# Nanobody design against a Burkholderia DUF2622 domain-containing protein

Target, a DUF2622 domain-containing protein from Burkholderia: MAKFTTRVVLHGVEESDTETYDKLHEAMEKAGFLRKIFGSDDKWYDLPPAEYNLDADLTCAAVRDKARAAANSVWKDNGVLTTEGVRQWIGLKPAK

Starting nanobody, numbered sequentially along the chain: EVQLVESGGGLVQAGGSLRLSCVASGITSGLNNMAWYRQPPGNERDWVATIRPYTIRYADSVKGRFTVSRDNAKNTLYLQMNSLEPEDTATYYCWDISRDIWGQGTLVTVSS

Here is the predicted structure of the unmutated complex.
């Protein structure tokens, strides 16, 4: 099963617009994306804002398109970048 | 080609219990990222529960009454529904999040 990281930007939406970004997060979760990532230490960590994690048996393009559809339901002028691969991190906060 | 088939729906009186099953065929790596959704008659599809390798989440409306579990040896996802209410009447669907595949649904009707 492949590992995907997806980043979404809402063009023209200020980062302080928490209401619009909360709607994005809800739409992305309904599409199966997580805002957290599981580490080799058996703990969950919160991803940076508007970054999403998905393990899937899908193509990278299919994962991108799922994210695009979710973002479109909130704000049509969005950008989506999906990357397949392993992730490494330091300094992320443990998720609850 | 992975397929999901729900079963266990039916007519039950309020206060009763049902266990739904979702059997997957054509898979080789288990049911790691799964969800239950339901669609009440004439309404939108609502989230019920999600099960992932190390976390399980429930909608507030079902917490304490519904329990999701899985048996990867049988490629089966379960939804145990207790203390059923008329508002739980819906078609219940399982969703394989990782494969983006839905079952056809099983109807649960809760009578007063």
């Amino acid at each position: 099963m492949a590992k995907f990281t997806t980043r979404v930007v809402l063009h023209g939406v200020e980062e302080s617009d928490t209401e619009t970004y909360d709607k994005l997060h809800e739409a992305m979760e309904k599409a199966g994306f997580l805002r957290k990532i599981f580490g080799s230490d058996d703990k969950w960590y919160d991803l940076p804002p508007a970054e999403y994690n998905l393990d899937a048996d899908l193509t990278c393009a299919a994962v991108r398109d799922k994210a695009r559809a979710a973002a479109n339901s909130v704000w049509k002028d969005n950008g989506v970048l999906t990357t397949e691969g392993v992730r490494q991190w330091i300094g992320l906060k443990p998720a609850k | 080609e992975v397929q999901l088939v729900e079963s266990g729906g039916g007519l039950v009186q309020a206060g009763g219990s049902l266990r739904l099953s979702c059997v997957a065929s054509g898979i080789t790596s288990g049911l790691n990222n799964m969800a239950w959704y339901r669609q009440p008659p004439g309404n939108e599809r609502d989230w019920v529960a999600t099960i992932r390798p190390y976390t399980i989440r429930y909608a507030d409306s079902v917490k304490g009454r519904f329990t999701v579990s899985r048996d990867n040896a049988k490629n089966t996802l379960y939804l145990q529904m207790n203390s059923l209410e008329p508002e739980d009447t819906a078609t219940y669907y399982c969703w394989d999040i990782s494969r983006d595949i839905w079952g056809q649904g099983t109807l649960v009707t809760v009578s007063s």

All structures and binding effects here are computer predictions, not measurements.

## Step 1

What does N33→K + D100→W do to the starting design?

Result: The pair is predicted to be harmful, and the binder has no reliable placement. N33 in CDR1 only grazes target D55, but D100 in CDR3 lies against target L58 and forms a salt bridge with target K66. Tryptophan cannot supply that negative charge, which may contribute.

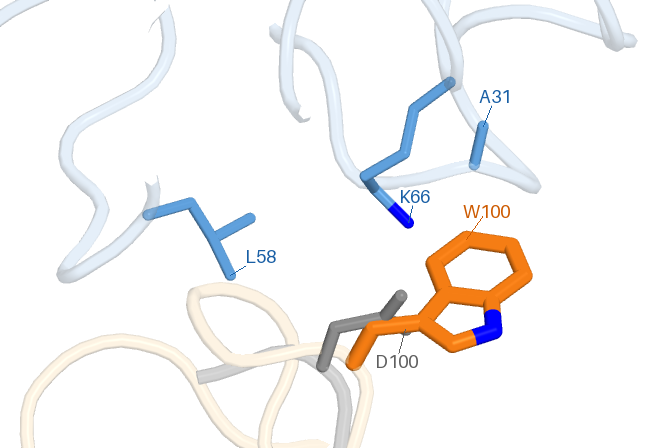
D100→W overlaid on the earlier pose near target A31, L58 and K66, with the old side chain gray, the new one orange and target residues blue. Throughout, dashed lines are the polar contacts of just the one model drawn; the description keeps to bonds found in a majority of the models.

## Step 2

How does N33→G + W95→P fare?

Result: This is predicted to be damaging, with no dependable pose. W95 in CDR3 covers target A31 and G32 in the starting design. Proline removes that broad ring and restricts the backbone, while glycine loosens CDR1, so either could disturb the binding surface.

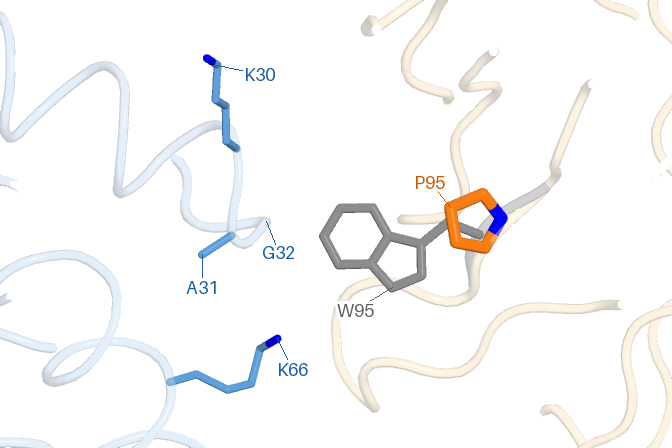
W95→P overlaid on the earlier pose near target K30, A31, G32 and K66.

## Step 3

What follows from S98→K + R99→K in CDR3?

Result: The prediction is that it is harmful, leaving the placement uncertain. Before the edits, S98 touches target M1 and hydrogen-bonds to the backbone at target D55 and D57, while R99 makes only glancing contacts. Lysines might seem suited to these acidic neighbors, and the contacts do not explain the loss.

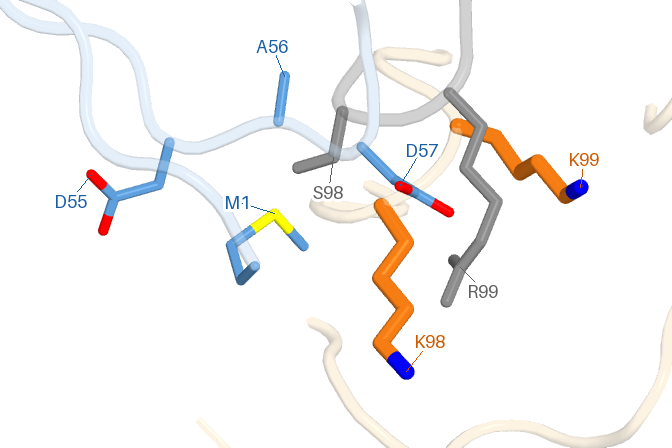
S98→K + R99→K beside target M1, D55, A56 and D57.

## Step 4

What about Y54→F + S98→R?

Result: Predicted to be strongly advantageous, this variant becomes the working design. In CDR2, Y54 rests on target F38, whereas F54 settles against target L34, K36 and W44. Without the hydroxyl, the ring plausibly suits these nonpolar surfaces, including the lysine's carbon chain.

R98 keeps serine's contacts and also lies along target D55, where a positive side chain is chemically at home. Binder W47 gains contact with target K30, and binder R99 with target M1. The credit cannot be divided between the edits.

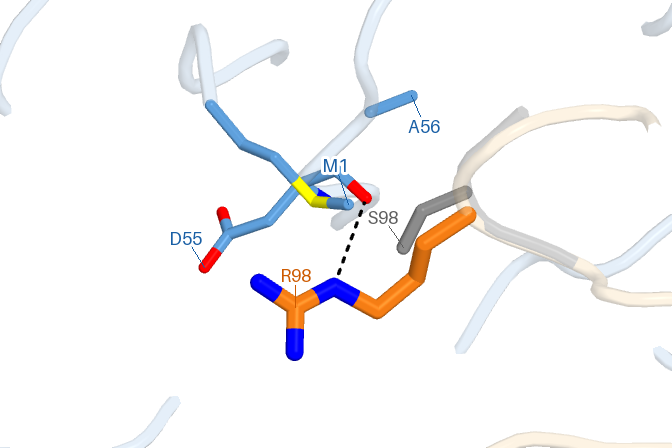
S98→R beside target M1, D55 and A56.

## Step 5

How does the working design respond to R52→N + D100→N?

Result: The edits are predicted to be harmful. In CDR2, N52 keeps arginine's contact with target L34 but loses its hydrogen bond to the target G32 backbone. Neutral N100 gives up the salt bridge to target K66 and only brushes target L58.

The pose shifts. Binder N33 and T50 gain hydrogen bonds to the backbone of target G32 and K30, respectively, and binder R57 pairs with target E26. Binder Y37 loses its bond to target K30, and binder W95 leaves target A31. The gains apparently fall short of the losses.

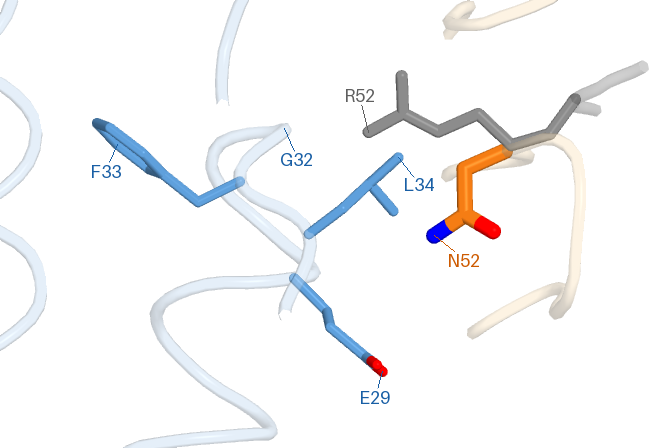
R52→N beside target E29, G32, F33 and L34.

## Step 6

What happens with R52→I + R57→L in CDR2?

Result: This pair is predicted to be very helpful and is carried forward. I52 trades the hydrogen bond to target G32 for close contact with target E29, G32 and L34. L57 gives up a salt bridge to target E29 and lies against both E29 and K30. These helix residues are charged at their tips, but their carbon stems probably suit aliphatic partners.

The pose shifts much as in step 5, with the same changes at binder N33, Y37, T50 and W95. T50 also rests against target K30, and binder F54 leaves target L34. Since both steps share those new hydrogen bonds, nonpolar fit may be part of the difference.

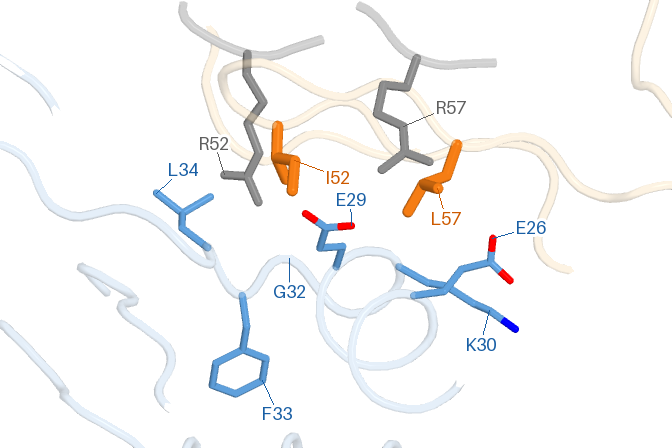
R52→I + R57→L beside target E26, E29, K30, G32 and L34.

## Step 7

What is the effect of I97→L + R99→S in CDR3?

Result: It is predicted to be damaging. I97 covers target A31 and G32, but leucine, branching farther from the backbone, holds only A31. The short S99 loses arginine's contact with target M1. Binder D100 regains target L58 and the K66 salt bridge, which seemingly does not compensate.

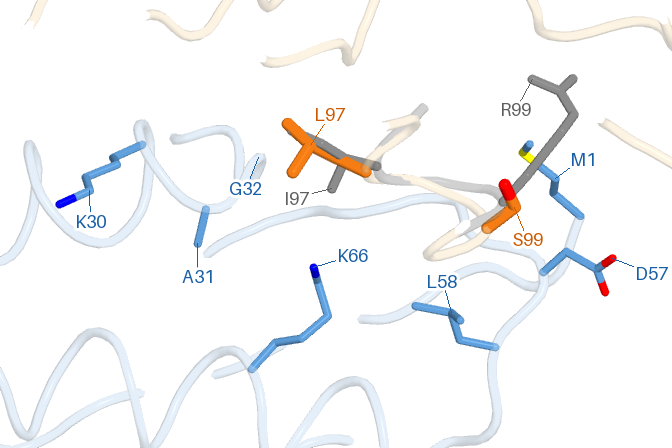
I97→L + R99→S beside target M1, A31, G32, D57 and L58.

## Step 8

How does L57→Y + R98→N compare with the working design?

Result: The variant is predicted to be severely harmful. Y57 keeps leucine's contacts, reaches target E26 and hydrogen-bonds to target E29, yet binder I52 loses target G32. N98 still touches target M1 and D55, but exchanges the backbone pairing with target D57 for a bond to the D55 backbone. The larger ring or the lost positive charge could be responsible.

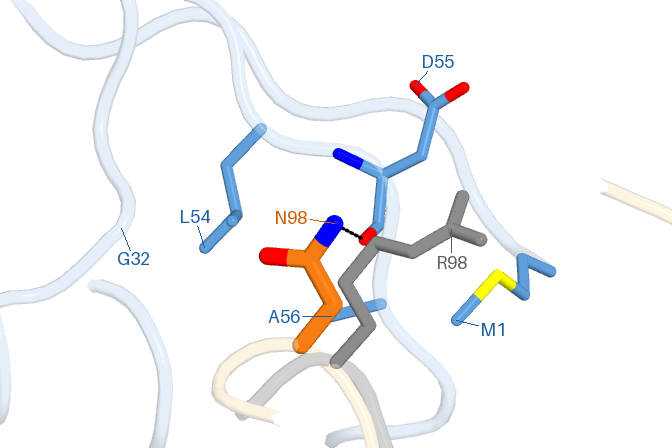
R98→N beside target M1, L54, D55 and A56.

## Step 9

And L57→F + R98→K?

Result: A strongly damaging effect is predicted. F57 adds target E26 to leucine's contacts. K98 keeps the charge, the contacts with target M1 and D55 and the backbone pairing with target D57, and adds target L54. The contacts do not explain the decline. Steps 8 and 9 both add a ring at 57 and remove R98, so those causes remain entangled.

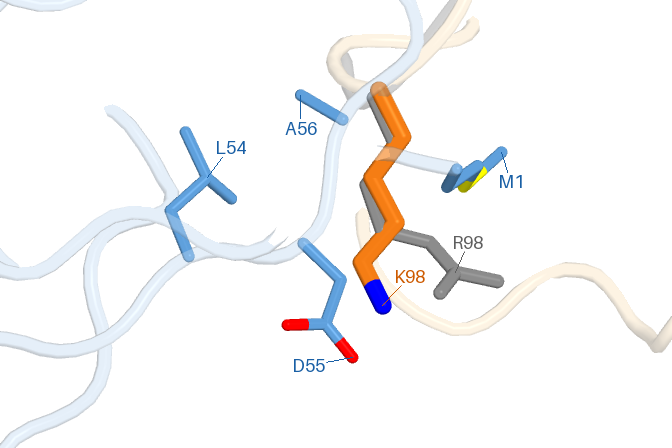
R98→K beside target M1, L54, D55 and A56.

## Step 10

What comes of T50→I + I52→V in CDR2?

Result: The pair is predicted to be very harmful, and no trustworthy pose emerges. In the working design, T50 rests against target K30 and hydrogen-bonds to its backbone. Isoleucine has no hydroxyl for such a bond, while valine shortens the side chain spanning target E29, G32 and L34.

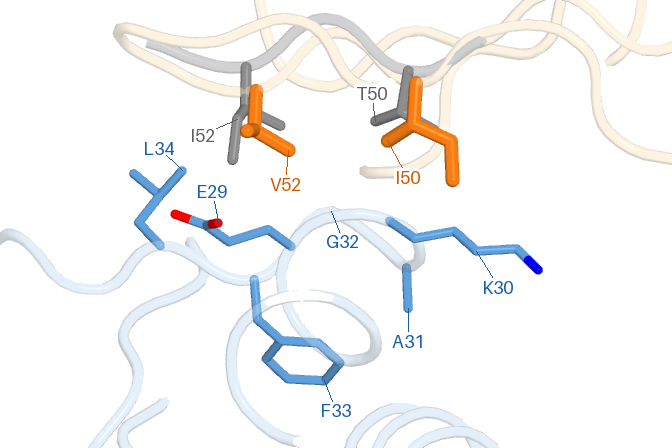
T50→I + I52→V overlaid on the earlier pose near target E29, K30, G32 and L34.

## Step 11

How does T50→S + R98→T turn out?

Result: Highly damaging is the prediction, with the binder's position unresolved. Serine retains the hydroxyl but lacks a methyl group that may help T50 fit against target K30. Threonine at 98 has neither arginine's reach along target M1 and D55 nor its charge. Either loss could matter.

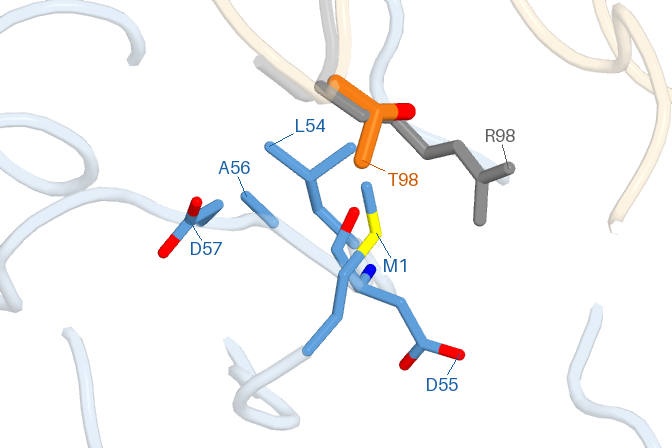
R98→T overlaid on the earlier pose near target M1, L54, D55 and D57.

## Step 12

What does I52→V + R99→I change?

Result: It is predicted to be strongly harmful. V52 keeps target L34 but loses E29 and G32, and I99 only skims target M1, which arginine contacts well. Binder R98 gains a salt bridge and a hydrogen bond with target D55, and binder D100 pairs with target K66. Those charge pairs apparently cannot replace the lost close fit.

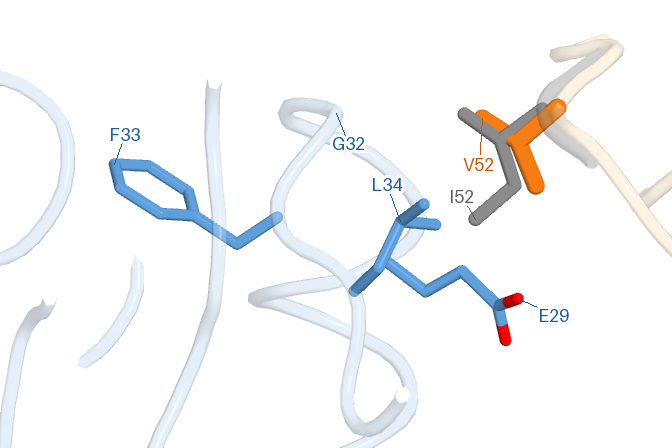
I52→V beside target E29, G32, F33 and L34.

## Step 13

What if the edits are I52→V + I97→L?

Result: Together they are predicted to be severely damaging. V52 again holds only target L34. L97 replaces firm contact with target A31 and G32 by faint touches spread from K30 to K66, although binder R98 gains target A56. Both isoleucines thus give up target G32. Glycine has no side chain, so covering it probably demands a precisely shaped partner.

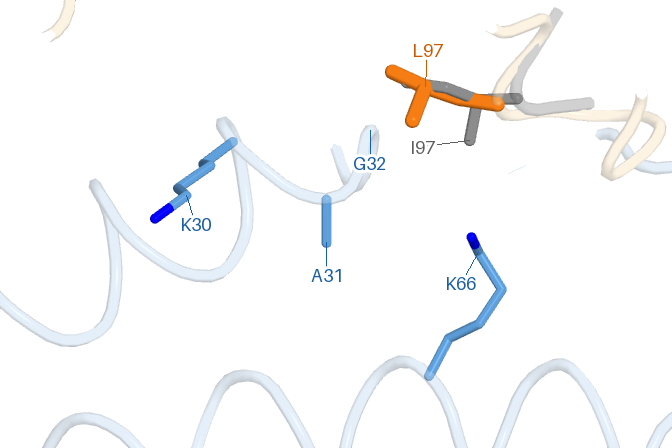
I97→L beside target K30, A31, G32 and K66.

## Step 14

How does F54→P + T55→K in CDR2 fare?

Result: These edits are predicted to be very harmful and yield no credible placement. Proline removes the aromatic ring lying against target K36 and W44 and may reshape the loop beside binder P53. T55 only grazes target E29, and whether lysine could pair with that acid remains unknown.

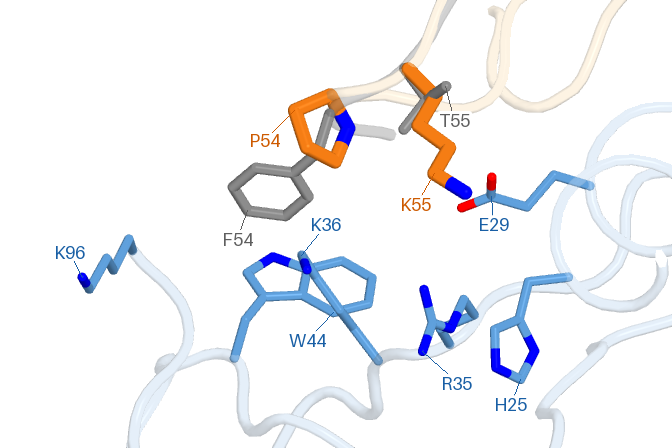
F54→P + T55→K overlaid on the earlier pose near target E29, K36 and W44.

## Step 15

What about P53→F + F54→T?

Result: The outcome is predicted to be highly damaging, again without a reliable pose. In the working design, P53 sits against target L34 and W44, with F54 beside it on target K36 and W44. Moving the aromatic ring one position earlier and removing the rigid proline probably spoils this fit.

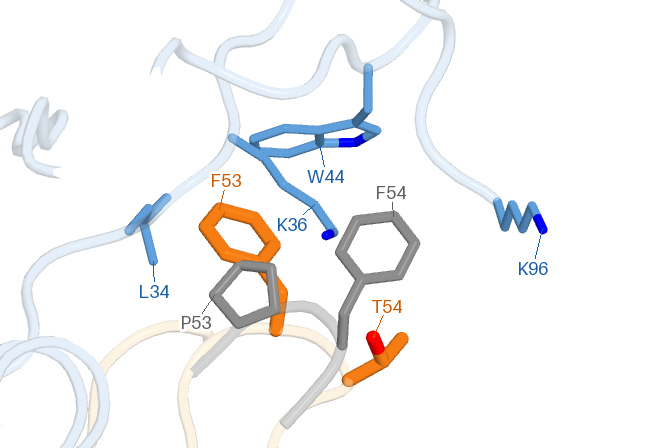
P53→F + F54→T overlaid on the earlier pose near target L34, K36 and W44.

## Step 16

What is the effect of N32→K + W95→F?

Result: The pair is predicted to be helpful, and the variant becomes the working design. Binder position 32 in CDR1 has no steady target contact before or after, and either ring at 95 only brushes target K66. Elsewhere, binder I97 gains a backbone hydrogen bond to target K66, and binder D100 recovers target L58 and the K66 salt bridge, while binder I52 loses target L34. The benefit seems indirect, perhaps because a smaller ring lets CDR3 settle, but neither edit is isolated.

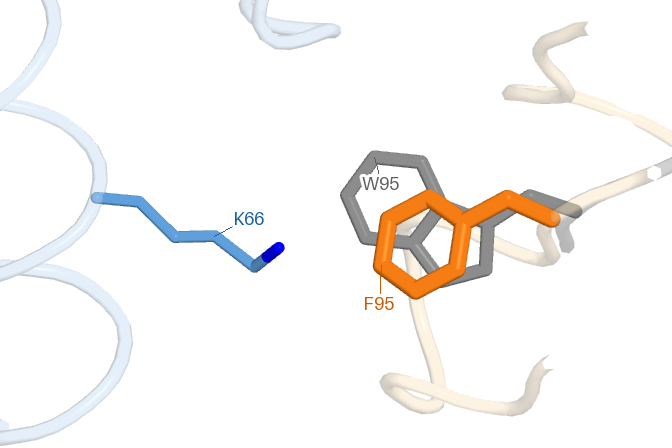
W95→F beside target K66.

## Step 17

What follows from T50→E + R99→K?

Result: This is predicted to be strongly harmful, leaving the pose undetermined. Glutamate could attract the target K30 side chain, but T50 bonds to that residue's backbone, and a longer acid lacks the hydroxyl to do likewise. K99 keeps the charge but may not reproduce arginine's contact with target M1.

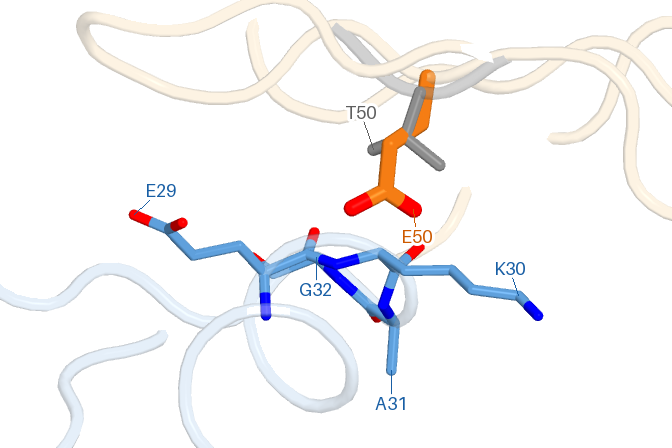
T50→E overlaid on the earlier pose near target E29, K30, A31 and G32.

## Step 18

How does R99→E + D100→F compare?

Result: The edits are predicted to be very damaging. E99 still touches target M1 but brings a negative charge close to target D57. F100 keeps target L58 and forfeits the salt bridge to target K66, while binder I97 loses its bond to K66. Binder I52 regains target L34 and binder R98 pairs with target D55, but repulsion and the lost bonds plausibly outweigh both.

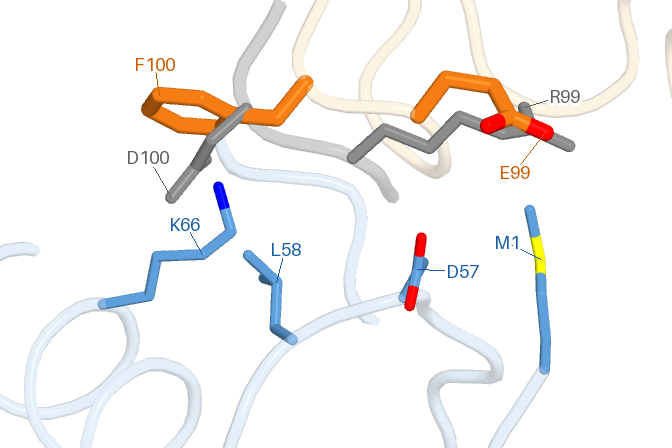
R99→E + D100→F beside target M1, D57, L58 and K66.

## The best design and what the target favors

The best design comes from step 16 and carries N32→K + R52→I + Y54→F + R57→L + W95→F + S98→R. Its interface is modelled confidently, and it is predicted to bind far better than the start.

Final sequence: EVQLVESGGGLVQAGGSLRLSCVASGITSGLKNMAWYRQPPGNERDWVATIIPFTILYADSVKGRFTVSRDNAKNTLYLQMNSLEPEDTATYYCFDIRRDIWGQGTLVTVSS

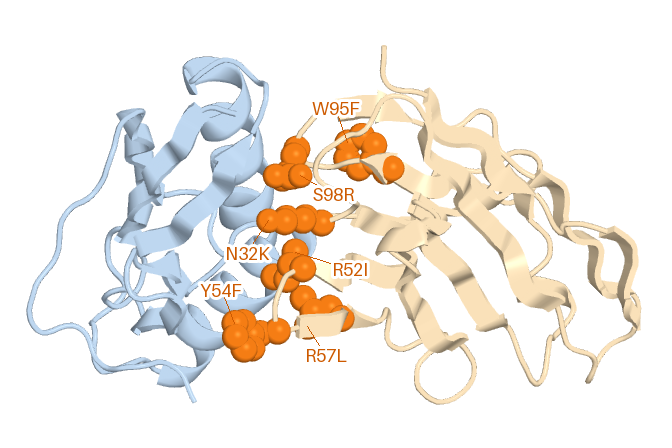
The final complex, with the target pale blue, the binder pale orange and side chains that differ from the start as orange spheres.

Because edits come in pairs, preferences at single positions are inferences. In CDR2, the predictions favor a closely fitted, mostly nonpolar surface: I52 and L57 against target E29 to G32, and P53 and aromatic F54 against target L34, K36 and W44. T50 supplies a small hydroxyl-bearing side chain at target K30, supported by framework W47, while binder N33 bonds to the target G32 backbone.

In CDR3, they favor isoleucine at 97 over target A31 and G32, arginines at 98 and 99 near target M1 and the acidic D55 to D57 stretch, and aspartate at 100 facing target K66. The backbone of R98 pairs with that of target D57. Phenylalanine at 95 with lysine at 32 is preferred despite little direct contact.

The predictions argue against replacing T50, shortening I52, putting leucine at 97, adding a ring at 57 while replacing R98, disrupting P53 and F54, placing an acid at 99 or removing the one at 100. Extra contacts and salt bridges alone are a poor guide, since several variants gain them and are still predicted to bind less well.